Ranking minibinder variants against a DNA methylase family protein

The target is a DNA methylase family protein: MELELNKIYNEDCLEGMKKIPDNSIDLIVTDPPLHQNEKPLDLIKQCIMKHSNKGDVVLDGFIGSGTTAIACMSINRNYIGFELDEEYYNLASERIEKHKEILNNENDNTGTTR

The starting minibinder is: NLLGSPKWPGKAVIVNLFGLPPFIAKNPKDAIRRLRELVEKYDFSEEELKEIEELLEFLEPVKEATGEEDDEN

Predicted starting complex, target first:
């Protein structure tokens, strides 16, 4: 069974990786979930842009607070993320949903709503 | 297949560590080597060392998936 793109999963990354098809990942990001400050989003975006192309798939085995997912959404990359800790998973899920709303509003403003 | 063909050949790894700038490893083998060098150079806390061990456990299967050969040297 294949995992869906652009989702995070509340499971162990070692088990989740078994479900990922061969040759389906283009870039790997590790962002361990600690209590310390998050990495700046712009820095992560630049790193991902430099080492991938639009439409590429980014794997993050430690999605944590969701920064990798947010970065991917902002620069037209796909992502697959794993987070074993339910609290971090819920936080990341909330950030991702809020960011989707921001992108939808941005499109409305840019594309002139009909 | 871990034994017969690369799962994700030749993929760069962006490594984020505790308040340090992210670094770019050219492949999972390079990422593992550089993480081990950092552990030898810096005094990480017990909690930080546990997180680094988790990264290494994640990267070992990724290394196998990329099919990077060790006999270059």
């Amino acid at each position: 069974m294949e995992l869906e793109l652009n989702k995070i999963y509340n499971e162990d990354c070692l088990e989740g990786m078994k479900k990922i098809p061969d040759n389906s990942i283009d870039l790997i990001v590790t962002d361990p979930p600690l209590h310390q400050n998050e990495k700046p989003l712009d820095l992560i975006k630049q790193c991902i842009m430099k080492h991938s192309n639009k439409g590429d798939v980014v794997l993050d085995g430690f999605i944590g607070s969701g920064t990798t997912a947010i970065a991917c959404m902002s620069i037209n990359r796909n992502y697959i993320g794993f987070e074993l800790d339910e609290e971090y998973y819920n936080l990341a899920s909330e950030r991702i949903e809020k960011h989707k709303e921001i992108l939808n509003n941005e499109n409305d403003n840019t594309g002139t709503t009909r | 297949n871990l034994l017969g063909s690369p799962k994700w050949p030749g993929k760069a790894v962006i490594v984020n560590l505790f308040g340090l700038p992210p670094f770019i490893a050219k492949n999972p083998k390079d990422a593992i080597r550089r993480l081990r060098e950092l552990v030898e150079k810096y005094d990480f806390s017990e909690e930080e060392l546990k997180e680094i061990e988790e990264l290494l456990e994640f990267l070992e299967p990724v290394k196998e998936a990329t099919g990077e050969e060790d006999d270059e040297n």

All structures and binding outcomes here are computed predictions, and none has been checked by experiment.

Trial 1. What happens when E54R and P61A are made together in the starting binder's second helix?

Result. The predicted effect is positive, and this variant becomes the current lead. Binder R54 lies against target F62, as the glutamate did, and binder A61 takes over the proline's contact with target M17. Binder K11 loses its contact with target I25. These contacts do not explain the gain. Alanine generally suits a helix better than proline, but neither edit is tested alone.

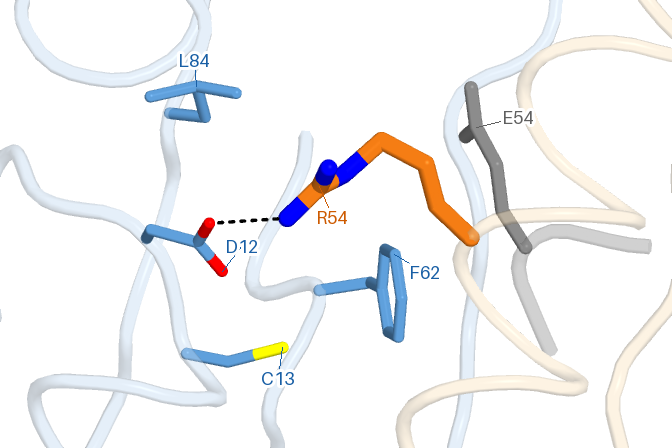
E54R is shown near target D12, C13, F62 and L84, with the old side chain gray, the new one orange and target residues blue. Dashes in these pictures mark polar contacts in a single prediction; the discussion ignores those that don't recur across predictions.

Trial 2. How does the current lead respond to F58L and L59M, neighbours in the same helix?

Result. The variant is predicted to bind worse, so both edits are dropped. The ring of binder F58 fills a largely nonpolar pocket formed by target C13, M17, I28, T30, L59, G61 and F62, whereas leucine keeps only C13. Binder position 59 just grazes target T30 with either side chain. The loss of the ring is therefore the likelier cause.

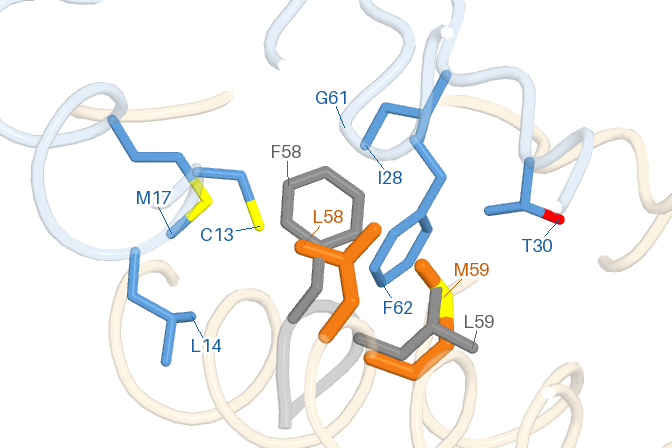
F58L and L59M are shown with target residues including C13, M17, T30 and F62.

Trial 3. What follows from P9V in a binder loop, combined with V62I in the second helix?

Result. The pair is predicted to be tolerated, with no gain, and is not kept. Binder position 9 has no lasting contact with the target in either form. Binder I62 meets target M17 and I28 just as valine did, while binder F58 loses touch with I28. The extra carbon seems to reach no new surface.

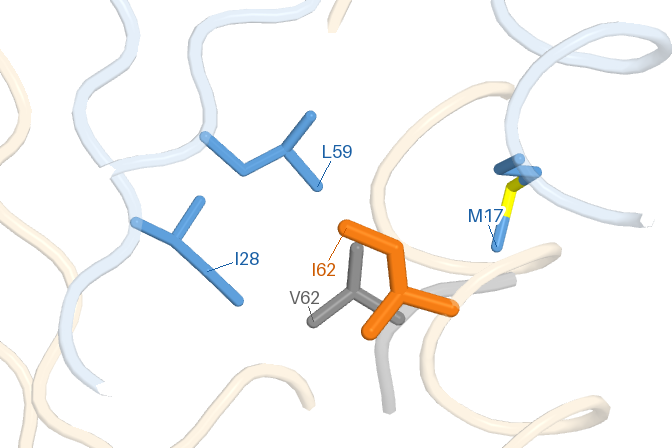
V62I appears beside target M17, I28 and L59.

Trial 4. Where does a variant rank with A12G in the binder's first strand and I24T in its second?

Result. It ranks about level with the current lead, which stays. Binder G12 forms a backbone hydrogen bond with target I28, where alanine made only glancing contact. Binder T24 still rests on target H51 and adds a hydrogen bond to it. Elsewhere, binder P9 and G10 gain contacts while I14, N16 and L55 lose some, so the changes may cancel.

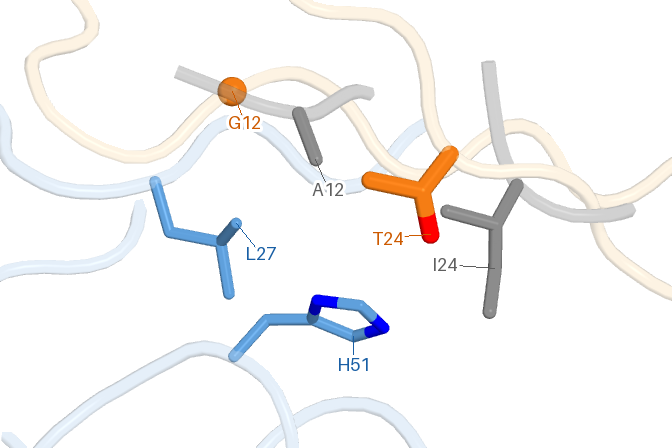
A12G and I24T are drawn with target L27 and H51.

Trial 5. What does P6K do in the loop near the binder's N-terminus?

Result. The predicted effect is neutral, and the edit is not adopted. The proline brushes target N23, and the lysine brushes target D22. Although lysine and aspartate carry opposite charges, no salt bridge forms in this model, which may be why little changes.

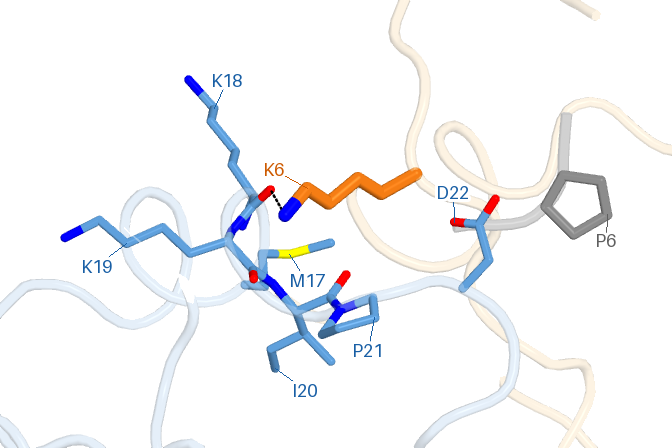
P6K is shown along target M17 to D22, with the old binder laid onto the new pose.

Trial 6. How does G10V, further along that loop, affect the modelled interaction?

Result. The modelled interaction gets stronger, and G10V joins the current lead. Glycine made no stable contact, but valine sets its branched, nonpolar side chain against target I28. Next door, binder K11 trades packing against target D26 for a backbone hydrogen bond to it, and gains a salt bridge with target D56. Binder W8 also reaches target D22, though binder N16 loses its hydrogen bond to target D31. Valine probably helps both by covering nonpolar surface and by restricting a flexible loop.

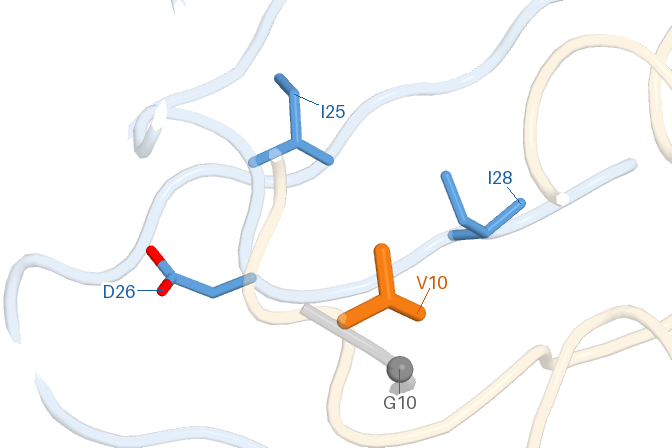
G10V is shown with target I25, D26 and I28.

Trial 7. What is the effect of L20F in a binder loop together with F58I in the second helix?

Result. The predicted effect is negative, and the current lead is unchanged. Binder I58 touches target C13 and F62 but leaves the rest of the phenylalanine's pocket behind. Binder F20 loses the backbone hydrogen bond that L20 made to target K39 and finds no replacement. Either edit could contribute, but as in trial 2, a smaller aliphatic side chain appears to be a poor substitute for the ring at 58.

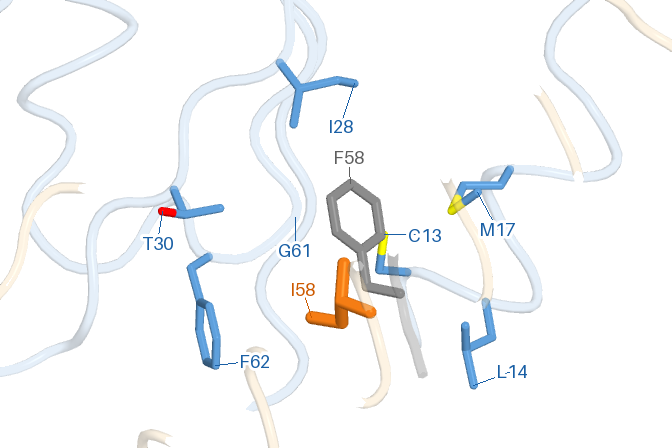
F58I is drawn among target residues including C13, M17, I28 and F62.

Trial 8. How does the binder fare with L20E in the loop and E51W in the second helix?

Result. It is predicted to bind about as well as before, and neither edit is retained. Binder W51 lies against target P33 and F62, in place of the glutamate's contact with target L34. Binder E20 gives up the backbone hydrogen bond to target K39. A gain at 51 could be offsetting a loss at 20, though this trial cannot separate them.

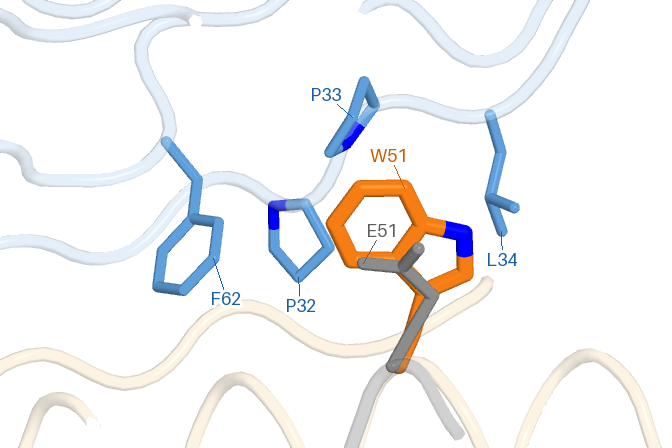
E51W appears with target P32, P33, L34 and F62.

Trial 9. Does L55I, which moves a side-chain branch point in the second helix, change the ranking?

Result. The ranking hardly moves, so the current lead keeps its leucine. Isoleucine preserves the contacts with target T30 and F62 and adds target P32. However, binder I14 and N16 each lose a hydrogen bond to target T30, and binder I24 parts from target C47. These losses may balance the added packing.

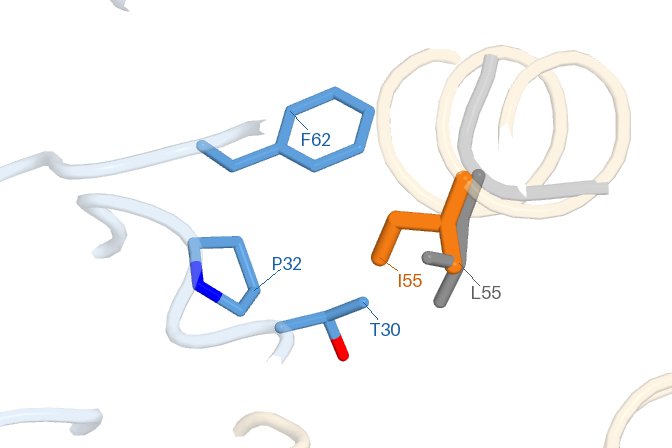
L55I is shown next to target T30, P32 and F62.

Trial 10. What comes of pairing K11D, just before the binder's first strand, with I24L in its second strand?

Result. The pair is predicted to be damaging and is discarded. Binder K11 made a backbone hydrogen bond with target D26 and a salt bridge with target D56. Aspartate loses both and scarcely reaches D26, as might be expected of a negative charge facing acidic residues. Binder L24 keeps target H51 but loses target C47. The charge reversal is a plausible cause, although I24L may share the blame.

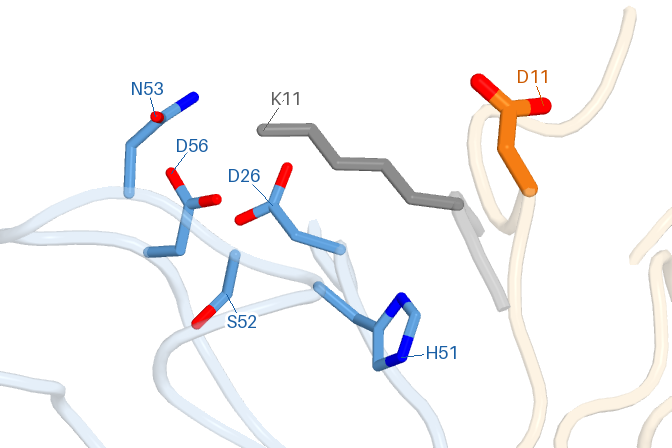
K11D is drawn with target D26, H51, S52, N53 and D56.

Trial 11. What does P6K do when the current lead carries V10?

Result. The variant ranks higher and becomes the current lead. Where proline had no lasting contact, binder K6 lies along target K18, hydrogen bonds to the backbone of target K18 and I20, and pairs its own backbone with that of target N23. Binder I14 loses a hydrogen bond to target T30. Lysine offers hydrogen bond donors in both side chain and backbone, while proline has none. Only G10V distinguishes this variant from that of trial 5, which suggests that valine positions the loop so that these bonds can form.

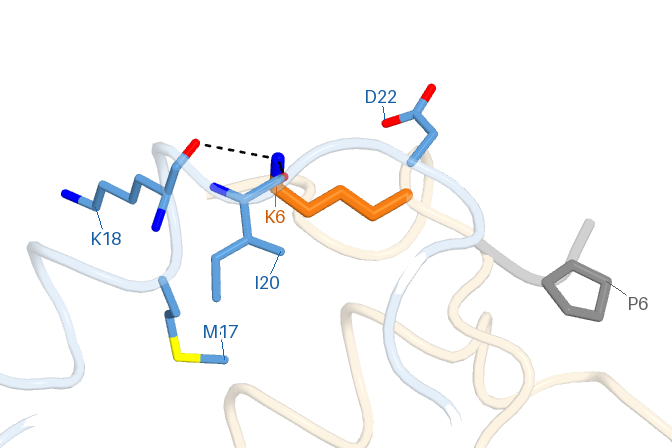
P6K is shown with target M17, K18, I20 and D22, the old binder overlaid on the new pose.

Trial 12. How do the binder loop edits K7N and F18Y compare with the current lead?

Result. The modelled interaction stays about as strong, and the edits are left out. Binder position 7 only skims target N23, whether lysine or asparagine. Binder Y18 keeps the ring's contact with target L34 and extends to target H35, and binder V10 gains a backbone hydrogen bond with target I25. The added contacts bring no evident benefit.

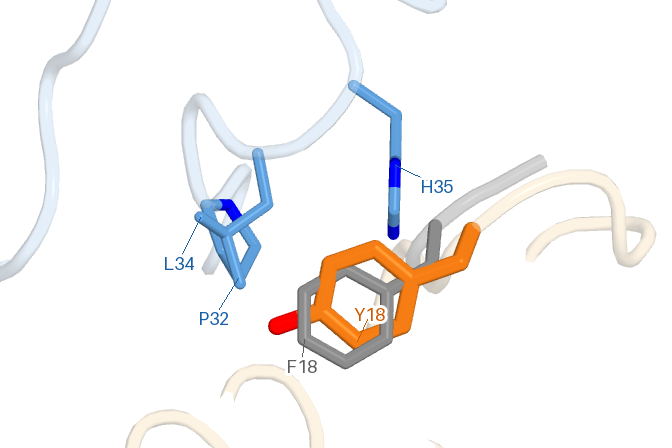
F18Y appears beside target P32, L34 and H35.

Trial 13. What happens with F58K and A61G in the binder's second helix?

Result. The variant is predicted to bind far worse and is rejected. Of the pocket that held binder F58, lysine contacts only target F62. Binder G61 merely grazes target L14 and M17, whereas alanine rested against M17. Placing a charge at a nonpolar pocket is probably costly, and glycine may also loosen the helix, so the size of the drop cannot be assigned to either edit alone.

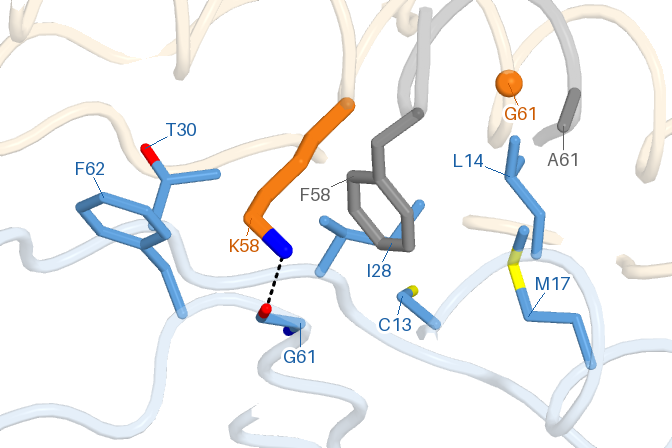
F58K and A61G are shown with target residues including L14, M17, I28 and F62.

Trial 14. How does exchanging one basic residue for another, through K11R, affect the binder?

Result. The edit is predicted to be tolerated without advantage, and lysine stays. Arginine keeps the backbone hydrogen bond with target D26 and the salt bridge with target D56, and also leans on target H51. Read alongside trial 10, this suggests that positive charge matters more here than the shape of the group carrying it.

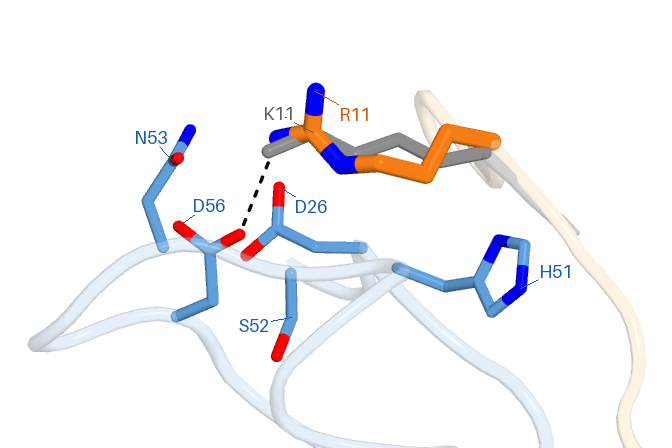
K11R is drawn near target D26, H51, S52, N53 and D56.

Trial 15. What results when E51W and L55I, a helical turn apart in the binder, are made together?

Result. The combination is predicted to be advantageous, and both edits enter the current lead. Binder E51 hardly reached target P32 and F62, but the broad tryptophan ring covers both, along with target P33. Binder I55 keeps target T30 and F62 and adds P32. Proline and phenylalanine rings offer a nonpolar surface well suited to these side chains.

Neither edit brought a gain in trials 8 and 9. They may reinforce each other, but L20E is now absent and K6 is present, so cooperation is only one possible explanation.

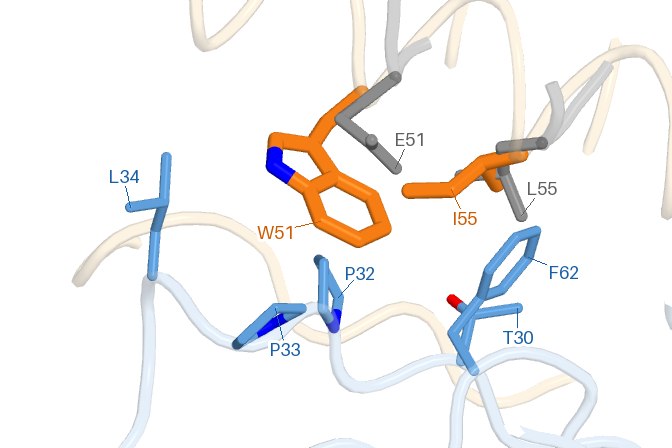
E51W and L55I are shown with target T30, P32, P33, L34 and F62.

Trial 16. What is the effect of N16D in the binder's first strand?

Result. The variant ranks about the same, and the current lead keeps asparagine. Aspartate retains the backbone pairing with target T30 and the packing against target D31 and I44. The hydrogen bond to D31, however, gives way to a close approach of like charges. That would usually be unfavorable, and the contacts do not make clear why it costs so little.

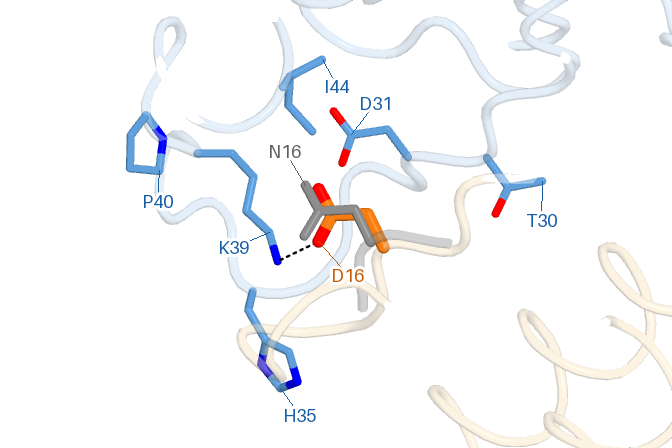
N16D appears with target residues including T30, D31, K39 and I44.

The best design overall comes from trial 15 and carries P6K, G10V, E51W, E54R, L55I and P61A. It ranks far higher than the start, and its interface is predicted with confidence.

Its sequence is: NLLGSKKWPVKAVIVNLFGLPPFIAKNPKDAIRRLRELVEKYDFSEEELKWIERILEFLEAVKEATGEEDDEN

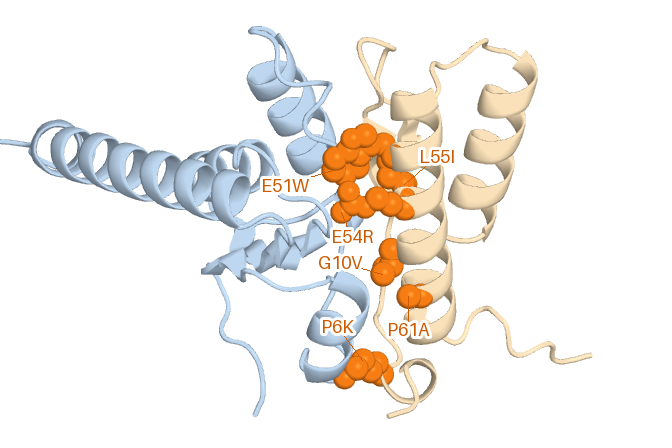
The whole final complex shows the target in pale blue and the binder in pale orange, with side chains that differ from the start as orange spheres.

What does this target want from a binder? The predictions favor a helix with a large nonpolar face. Phenylalanine at binder position 58 fills the pocket around target M17, I28, T30 and F62, while tryptophan at 51 and isoleucine at 55 together cover target P32, P33 and F62. Binder A61 and V62 add smaller nonpolar contacts. Alongside the helix, binder A12, I14 and N16 pair their backbone with the target strand at I28 and T30, and binder I24 rests on target C47 and H51.

In the binder's N-terminal loop, the predictions favor valine at 10, a positive charge at 11 facing target D56, and, with V10 present, lysine at 6 to bond with the target backbone. Binder W8 and I14 make broad nonpolar contacts, though neither is varied. The changes to avoid, each seen only alongside another edit, are chiefly a smaller aliphatic or charged side chain at binder position 58 and an acidic one at 11.